# The Strand Face of YabP and the Antibody Loops That Covered It

## The surface under the binder

The antibody Fv in this section covered a face of the spore protein YabP from *Paenibacillus*, built largely from strands and edged by loops and short stretches of helix. Acidic and basic side chains lay close together on this face, with nonpolar side chains among them. YabP belongs to the machinery of bacterial spore formation, and the sequence used here may be a single domain of it. Every structure and every outcome below was computed by a structure prediction model, and none has been tested at the bench.

Target, YabP: MSELQKKQKQQDVKLTNRKLLELTGVTKVESFDNQLFLLNTELGMLTVTGHNLHMKHLSLEQGLVAIEGSIQSLAYSDGASANKGKGLLGKLFR

Starting design, heavy and light chains: VH: QVQLVQSGAEVKKPGSSVKVSCKASGGTFRYDSISWVRQAPGQGLEWMGGIYPLVDRANYAQKFQGRVTITADESTSTAYMELSSLRSEDTAVYYCARRDITTGYDYLDVWGKGTTVTVSS VL: QSVLTQPPSVSAAPGQKVTISCSGSSSNLGLGDFSWYQQLPGTAPKLLIYDNNKRASGIPDRFSGSKSGTSATLGITGLQTGDEADYYCGTLLFQRRVSWVFGGGTKLTVL

Backbone model:
Amino acid sequence: MSELQKKQKQQDVKLTNRKLLELTGVTKVESFDNQLFLLNTELGMLTVTGHNLHMKHLSLEQGLVAIEGSIQSLAYSDGASANKGKGLLGKLFR
Amino acid sequence: QVQLVQSGAEVKKPGSSVKVSCKASGGTFRYDSISWVRQAPGQGLEWMGGIYPLVDRANYAQKFQGRVTITADESTSTAYMELSSLRSEDTAVYYCARRDITTGYDYLDVWGKGTTVTVSS
Amino acid sequence: QSVLTQPPSVSAAPGQKVTISCSGSSSNLGLGDFSWYQQLPGTAPKLLIYDNNKRASGIPDRFSGSKSGTSATLGITGLQTGDEADYYCGTLLFQRRVSWVFGGGTKLTVL
């Protein structure tokens, strides 16, 4: 069983051909449809936009999300810091 | 402390539309989701849809798709629900309720007092 | 036709205990964590329990919640006449999109 990373938040973003977006560090899927994903992540709220988007893979235990479709944008929202309650960071700080 | 203040009661004729407002105070409206939940007389709670002001994106229950429009105005911290083509079955109390999306919890912790909409000919 | 099924009513005497069940009916849907709401006559719903088993601020410890699989249970001990209300479970559904669902509600009568 891996220990939590105590000093750094970790997130990788891999976008292949603007068709497949693979994310780590995802703590919750807030909302999604075929044009938009709104995600809680360890680095803040992340908005993914595009067309014909679907969730190809989801493992919140491992913090992994794969989104497939025509990816248009990824944008972090700076006013939404780390999850205050339920995420890994929230659990550590209570 | 977050509070939700809804617009007043409405009496409408069949075939018309109604637009109910929900003004939030005491919080960060941008990072809320605002849901609309209705309750017909003697019936249970029925989720109609909701909106995420952060991304200006609404989701709707399948039953209401095509008849309901939910919007948000960040400048006034106000959400709106418009229901069109009203029928007598739409007579109900309409609540708005919110969730702080940054907590990660699945709950509706603040509710408006409700707006009674009566549809009669 | 609710995704979440609750008994329509329960009753017990003051001082007794009741449980209210909330059963998920879908085999292929991702259900989120459960919350419970109290609706006193003539009032808006009020959050009681969130994250399956955590009490909202100001809720006495005689209210409790639990989750087992796709089902949730609200427990109320030391019943008081003021507990007479409708009780709803709620959760998020993850299908092609995320939506809220509520159980049909349970009327608690304190006799």

Residues are numbered sequentially along each chain, not by an antibody scheme. In the starting model, the second heavy loop lay over the nonpolar part of the face. Heavy Val55 sat against target Leu36, Leu38 and Thr47, while heavy Arg57 formed a salt bridge with target Asp33. The third heavy loop met the charged part: heavy Arg99 paired with target Glu30, heavy Asp106 paired with target Lys28, and heavy Ile101 rested on target Glu30 and Met45. The third light loop contributed Val98, which lay against target Ser31 and Phe32.

## Third-loop positions beside the charged strand

The first candidate carried heavy Tyr105 to His. Tyr105 lay in the third heavy loop but held no steady contact with the target. The variant was predicted to bind YabP about as tightly as the starting design, which remained the current lead. His105 made no steady contact either, which probably explains why the exchange mattered so little.

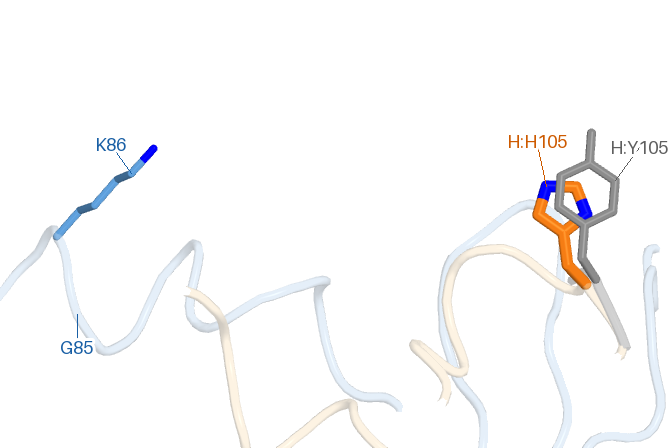
Close-up of heavy Tyr105 to His, with the old side chain in gray, the new one in orange and target residues Gly85 and Lys86 in blue. Here and below, any dashes link polar atoms that lie close in one sampled model; only those that persist from model to model count as bonds in the text.

The next replacement was heavy Gly104 to Gln. Gly104 only grazed target Lys28 and Glu30. The predicted effect on binding, relative to the current lead, was essentially nothing, and Gly104 was kept. Gln104 made equally slight contact with target Thr27 and Lys28. Elsewhere, heavy Tyr52 gained contact with target Glu30 and heavy Arg57 with target Leu36. The polar side chain probably found no firm partner of its own.

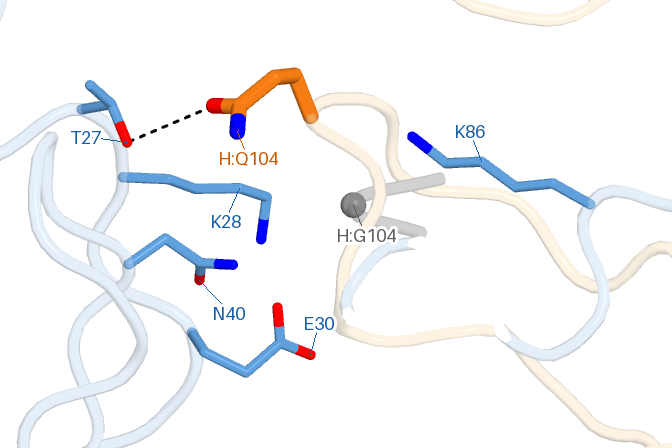
Close-up of heavy Gly104 to Gln, with target residues Thr27, Lys28, Glu30, Asn40 and Lys86.

In the third light loop, a candidate carried light Gln95 to Ile. Gln95 had brushed target Phe32 and little else. Predicted affinity following this replacement turned out unchanged, so Gln95 stayed. Ile95 touched Phe32 just as lightly. Heavy Tyr52 gained contact with target Glu30, while heavy Arg57 lost its contact with target Gln35. A position so loosely engaged probably had little influence here, whether its side chain was polar or nonpolar.

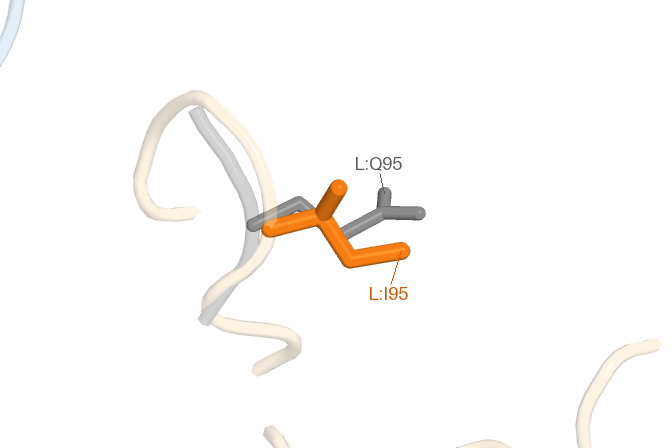
Close-up of light Gln95 to Ile; no target residue is close enough to be drawn.

## Heavy position 99, opposite Glu30

Heavy Arg99 to Lys exchanged one positively charged side chain for another. Arg99 had formed a salt bridge with target Glu30 while sitting near the like charge of target Lys28. This candidate was predicted to bind the target more tightly than the current lead, and Lys99 was carried forward. The new side chain kept the salt bridge with Glu30, and heavy Tyr52 gained contact with the same target residue. Because both side chains could pair with Glu30, the contacts do not fully explain the gain.

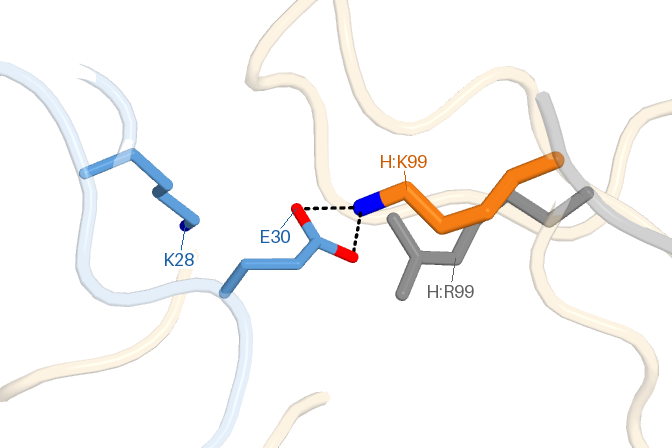
Close-up of heavy Arg99 to Lys, with target residues Lys28 and Glu30.

The same position was then changed from heavy Lys99 to Asp. In the current lead, Lys99 held the salt bridge with target Glu30. The replacement was predicted to reduce binding, and by a large margin, so Lys99 was retained. Asp99 paired instead with target Lys91 and the whole pose shifted. Heavy Val55 lost its contact with target Thr47, and heavy Arg57 its contact with target Gln35. The likely reason is charge: an acidic side chain cannot form a salt bridge with Glu30 and would tend to be repelled by it.

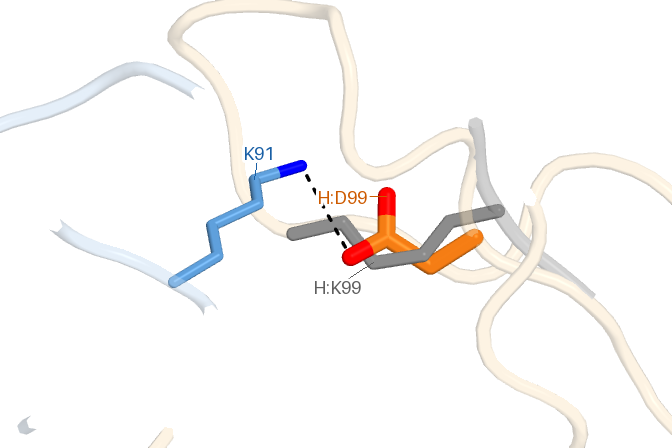
Close-up of heavy Lys99 to Asp, with the old binder laid onto the new pose and target residue Lys91 shown.

## The second heavy loop and the edge of the light chain

One candidate combined two replacements, heavy Tyr52 to Ile and light Phe94 to Gln. The side chain of Tyr52 had hydrogen-bonded to the backbone of target Glu30 and lain against target Glu30, Ser31 and Leu38. Phe94 had held no steady contact. Predicted affinity following the pair turned out higher, and both replacements entered the current lead.

The pose moved. Ile52 now rested on target Leu38 alone, joined there by heavy Val55, and Gln94 lightly touched target Phe32. Light Arg96 gained a backbone-to-backbone hydrogen bond with Phe32. In exchange, heavy Asn59 lost its hydrogen bond to target Ser31, heavy Arg57 its contact with target Gln35, and light Val98 its contact with Ser31. Heavy Asp106 also came near the like charge of target Glu30. An aliphatic side chain plausibly suits Leu38, but the two replacements were never tested apart, so neither can be credited alone.

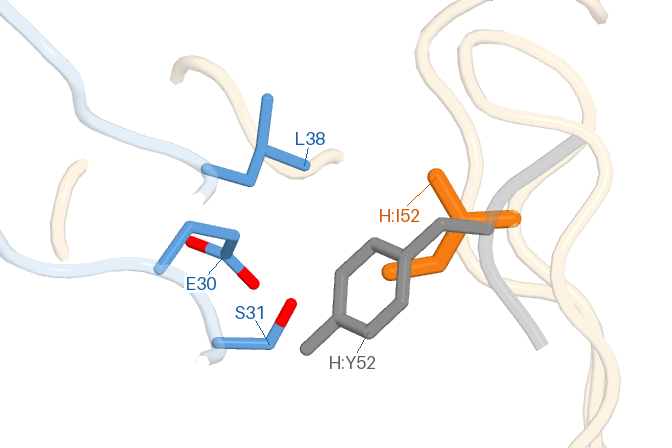
Close-up of heavy Tyr52 to Ile, with target residues Glu30, Ser31 and Leu38.

## The third heavy loop over Glu30, Met45 and Lys28

A further pair consisted of heavy Ile101 to Thr and heavy Tyr105 to Val. Ile101 lay against target Glu30 and Met45, and its backbone hydrogen-bonded to target Asn40. Tyr105 now just reached target Lys28. The double variant was predicted to bind the target less tightly than the current lead, and neither replacement was kept. Thr101 preserved the backbone hydrogen bond and the contact with Glu30 but lost Met45. Val105 still only skimmed Lys28. The backbone of heavy Gly104 gained a hydrogen bond to Lys28, and heavy Lys99 no longer sat close to that residue. The smaller, more polar Thr probably suited Met45 less well, although the pair leaves the share of each replacement open.

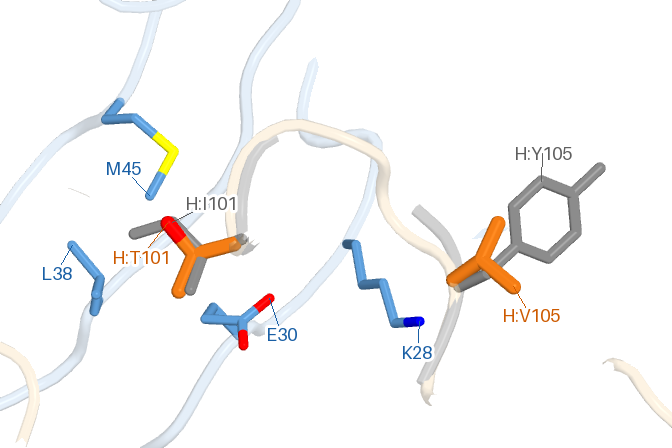
Close-up of heavy Ile101 to Thr and heavy Tyr105 to Val, with target residues Lys28, Glu30, Leu38 and Met45.

Heavy Ile101 to Arg then tested the position by itself, against the same contacts with target Glu30, Met45 and Asn40. The effect on predicted binding was a large reduction, and Ile101 remained. The model could not place this variant on the target with confidence, so its new contacts cannot be read. A long, charged side chain was probably a poor substitute for a nonpolar one beside Met45.

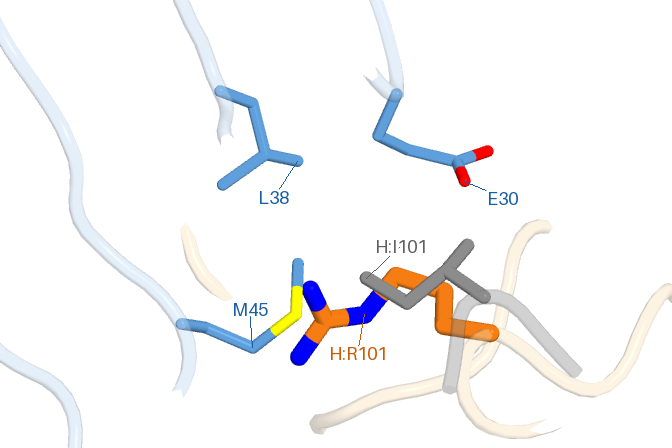
Close-up of heavy Ile101 to Arg, laid onto the earlier design's pose, with target residues Glu30, Leu38 and Met45.

Heavy Lys99 to Ser returned to the salt-bridge position, where Lys99 paired with target Glu30 and sat near target Lys28. Predicted affinity turned out far lower, and Lys99 was kept. Again the model offered no trustworthy placement. Ser carries no charge, so the loss of the pairing with Glu30 is the likely cause.

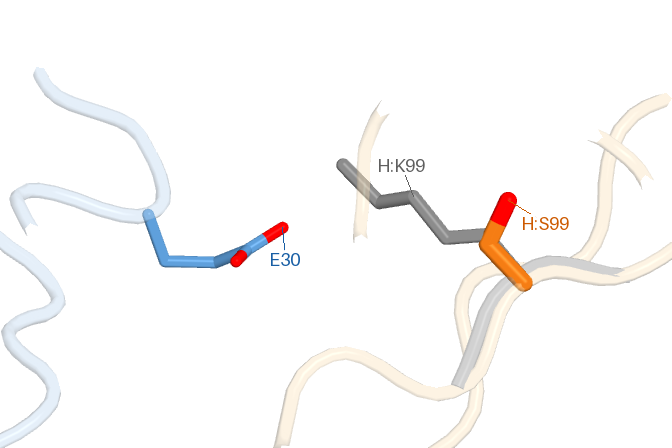
Close-up of heavy Lys99 to Ser, laid onto the earlier design's pose, with target residue Glu30.

The next candidate carried heavy Gly104 to Leu. Gly104 made only passing contact with target Lys28. The variant was predicted to bind more tightly than the current lead, and Leu104 was carried forward. Its side chain settled against target Lys84 and Gly85, and the backbone of heavy Thr103 gained a hydrogen bond to Lys28. The likely benefit was nonpolar contact that Gly, having no side chain, could not supply.

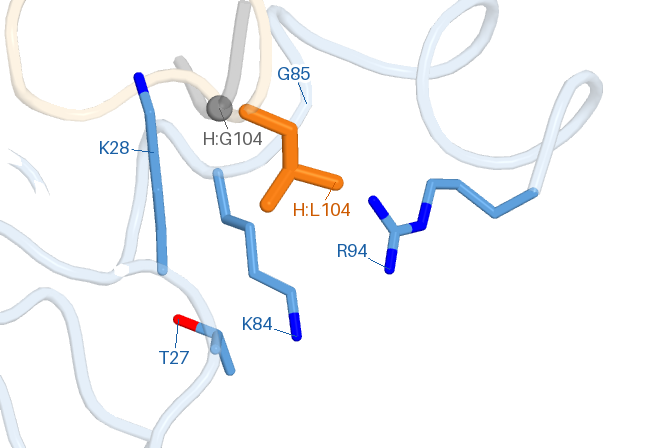
Close-up of heavy Gly104 to Leu, with the old binder laid onto the new pose and target residues Thr27, Lys28, Lys84, Gly85 and Arg94 shown.

Heavy Leu104 to Phe followed, replacing the side chain that rested on target Lys84 and Gly85. Relative to the current lead, the predicted change in binding was essentially nil, and Leu104 stayed. The backbone of Phe104 hydrogen-bonded to target Lys28, while the earlier contacts with Lys84 and Gly85 were no longer seen. The new hydrogen bond may have offset that loss.

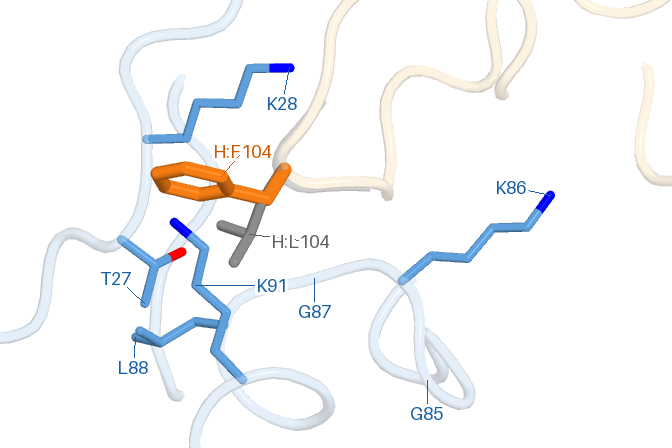
Close-up of heavy Leu104 to Phe, with target residues Thr27, Lys28, Gly85, Lys86, Gly87, Leu88 and Lys91.

Heavy Ile101 to Tyr placed an aromatic side chain where Ile101 touched target Glu30 and Met45 and held Asn40 through its backbone. Predicted affinity following the replacement turned out far lower, and Ile101 was retained. No reliable placement emerged. Tyr is much larger than Ile, and the space beside Met45 probably did not accommodate it.

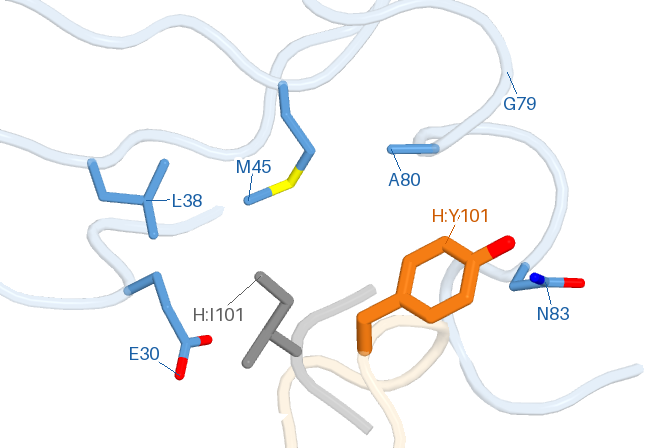
Close-up of heavy Ile101 to Tyr, laid onto the earlier design's pose, with target residues Glu30, Leu38, Met45, Gly79, Ala80 and Asn83.

## The third light loop and heavy Asp106

Light Arg97 to Ser altered a well-engaged residue. The side chain of Arg97 hydrogen-bonded to the backbone of target Val29 and Glu30 and lay against Glu30 and Phe32, despite the nearby like charge of target Lys28. The variant was predicted to bind far less tightly than the current lead, so Arg97 was kept. Ser97 made only faint contact with target Phe32 and Asp33. Light Val98 gained contact with target Ser31 and Phe32, and heavy Leu104 with Lys28. However, heavy Tyr31 lost target Ser77, and the backbone hydrogen bonds of heavy Thr103 to Lys28 and of light Arg96 to Phe32 disappeared. Ser was probably too short to replace what Arg97 had provided.

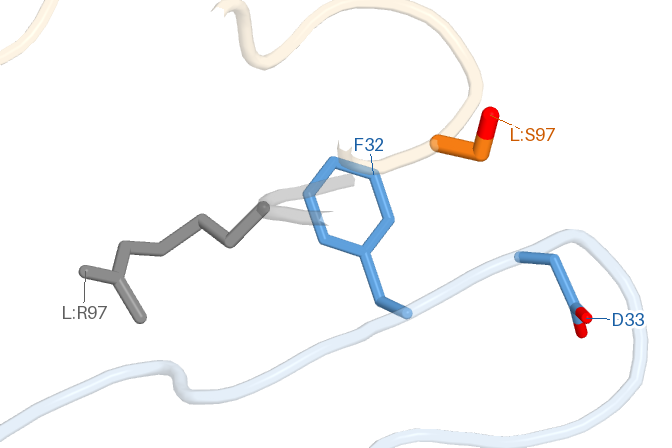
Close-up of light Arg97 to Ser, with the old binder laid onto the new pose and target residues Phe32 and Asp33 shown.

Another candidate paired heavy Asp106 to Pro with light Arg96 to Leu. Asp106 formed a salt bridge with target Lys28, though near the like charge of Glu30. Arg96 formed one with target Asp33 and shared a backbone-to-backbone hydrogen bond with Phe32. Together the replacements were predicted to reduce binding severely, and neither was adopted. The model gave no dependable placement. Each replacement removed a charge that had an opposite partner on the target, which probably contributed, but their separate effects cannot be told apart.

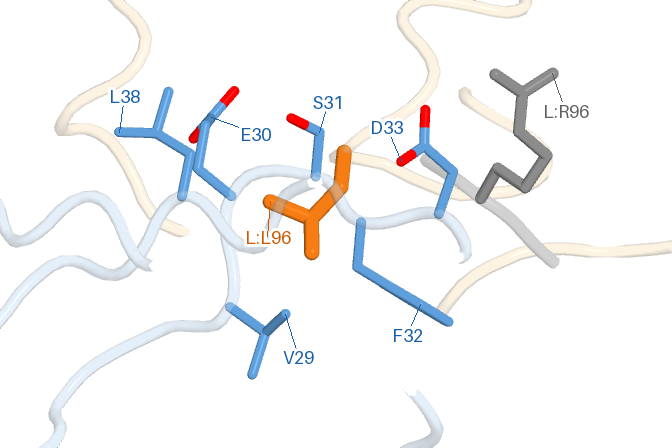
Close-up of light Arg96 to Leu, laid onto the earlier design's pose, with target residues Val29, Glu30, Ser31, Phe32, Asp33 and Leu38.

Light Gln95 to Tyr revisited a residue that made only glancing contact with target Phe32. Predicted affinity turned out far lower, and Gln95 stayed. Tyr95 touched Phe32 no more firmly, yet the pose shifted. Heavy Tyr31 lost target Ser77 and its hydrogen bond to the backbone of Asp78, and heavy Val55 lost Thr47. Some contacts were gained: heavy Ile52 met Glu30, the backbone of heavy Leu104 hydrogen-bonded to Lys28, and the side chain of light Gln94 hydrogen-bonded to the backbone of Val29. The bulk of Tyr may have displaced the loop, but the contacts do not settle the matter.

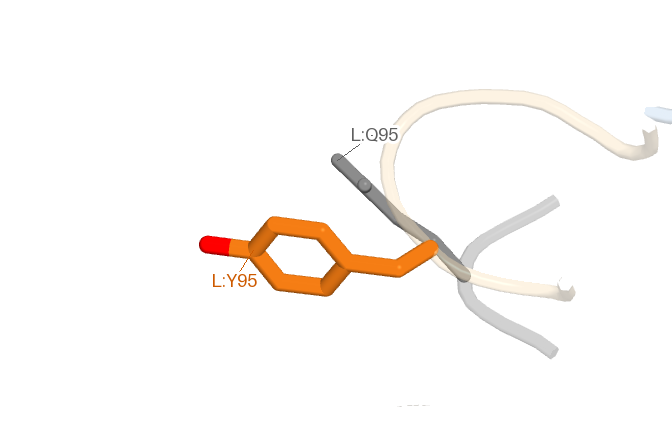
Close-up of light Gln95 to Tyr, with the old binder laid onto the new pose; no target residue is close enough to be drawn.

## The resulting design

The best design overall was therefore the lead that carried heavy Arg99 to Lys, heavy Tyr52 to Ile, light Phe94 to Gln and heavy Gly104 to Leu. It was predicted to bind far more tightly than the starting design, in a confidently modelled pose.

Final design, heavy and light chains: VH: QVQLVQSGAEVKKPGSSVKVSCKASGGTFRYDSISWVRQAPGQGLEWMGGIIPLVDRANYAQKFQGRVTITADESTSTAYMELSSLRSEDTAVYYCARKDITTLYDYLDVWGKGTTVTVSS VL: QSVLTQPPSVSAAPGQKVTISCSGSSSNLGLGDFSWYQQLPGTAPKLLIYDNNKRASGIPDRFSGSKSGTSATLGITGLQTGDEADYYCGTLLQQRRVSWVFGGGTKLTVL

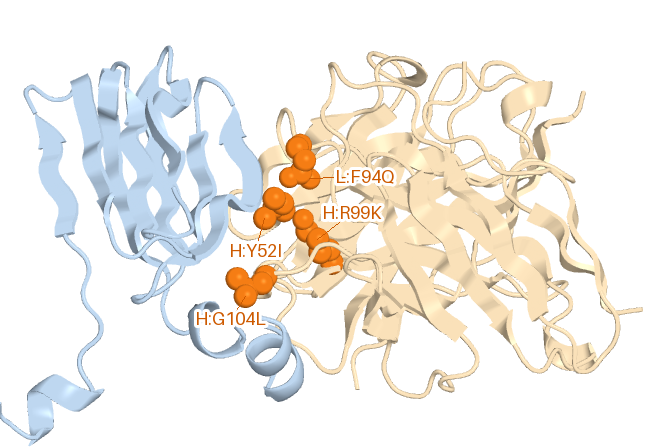
The whole final complex, with the target in pale blue, the binder in pale orange and the side chains that differ from the starting design as orange spheres.

## What this face of YabP wants from a binder

The predictions favored matching the charges of this face closely. Heavy position 99 needed a positive side chain opposite target Glu30: Lys was preferred to Arg, while Ser and Asp were strongly disfavored. Light Arg97 also appeared important, since Ser in its place cost much of the predicted binding. Heavy Asp106 and light Arg96, facing target Lys28 and Asp33, are best retained, although they were only replaced together.

The nonpolar contacts called for side chains of suitable size. Heavy position 101 favored Ile beside target Met45. Arg and Tyr were strongly disfavored there, and Thr did worse in a pair that also changed position 105. At heavy position 104, Leu improved on Gly and Phe matched Leu, whereas Gln had brought no gain over Gly in an earlier lead. Ile at heavy position 52 suited target Leu38 in the model, but its benefit remains tied to that of light Gln94.

Weak contact did not make a position free to vary. Light position 95 accepted Ile in the starting design, yet Tyr was strongly disfavored in a later lead, so bulk there is best avoided. His at heavy position 105 was neutral. Heavy Tyr31, Leu54, Val55 and Arg57 also contributed contacts in the final model, but none was replaced, so their importance remains untested even by prediction.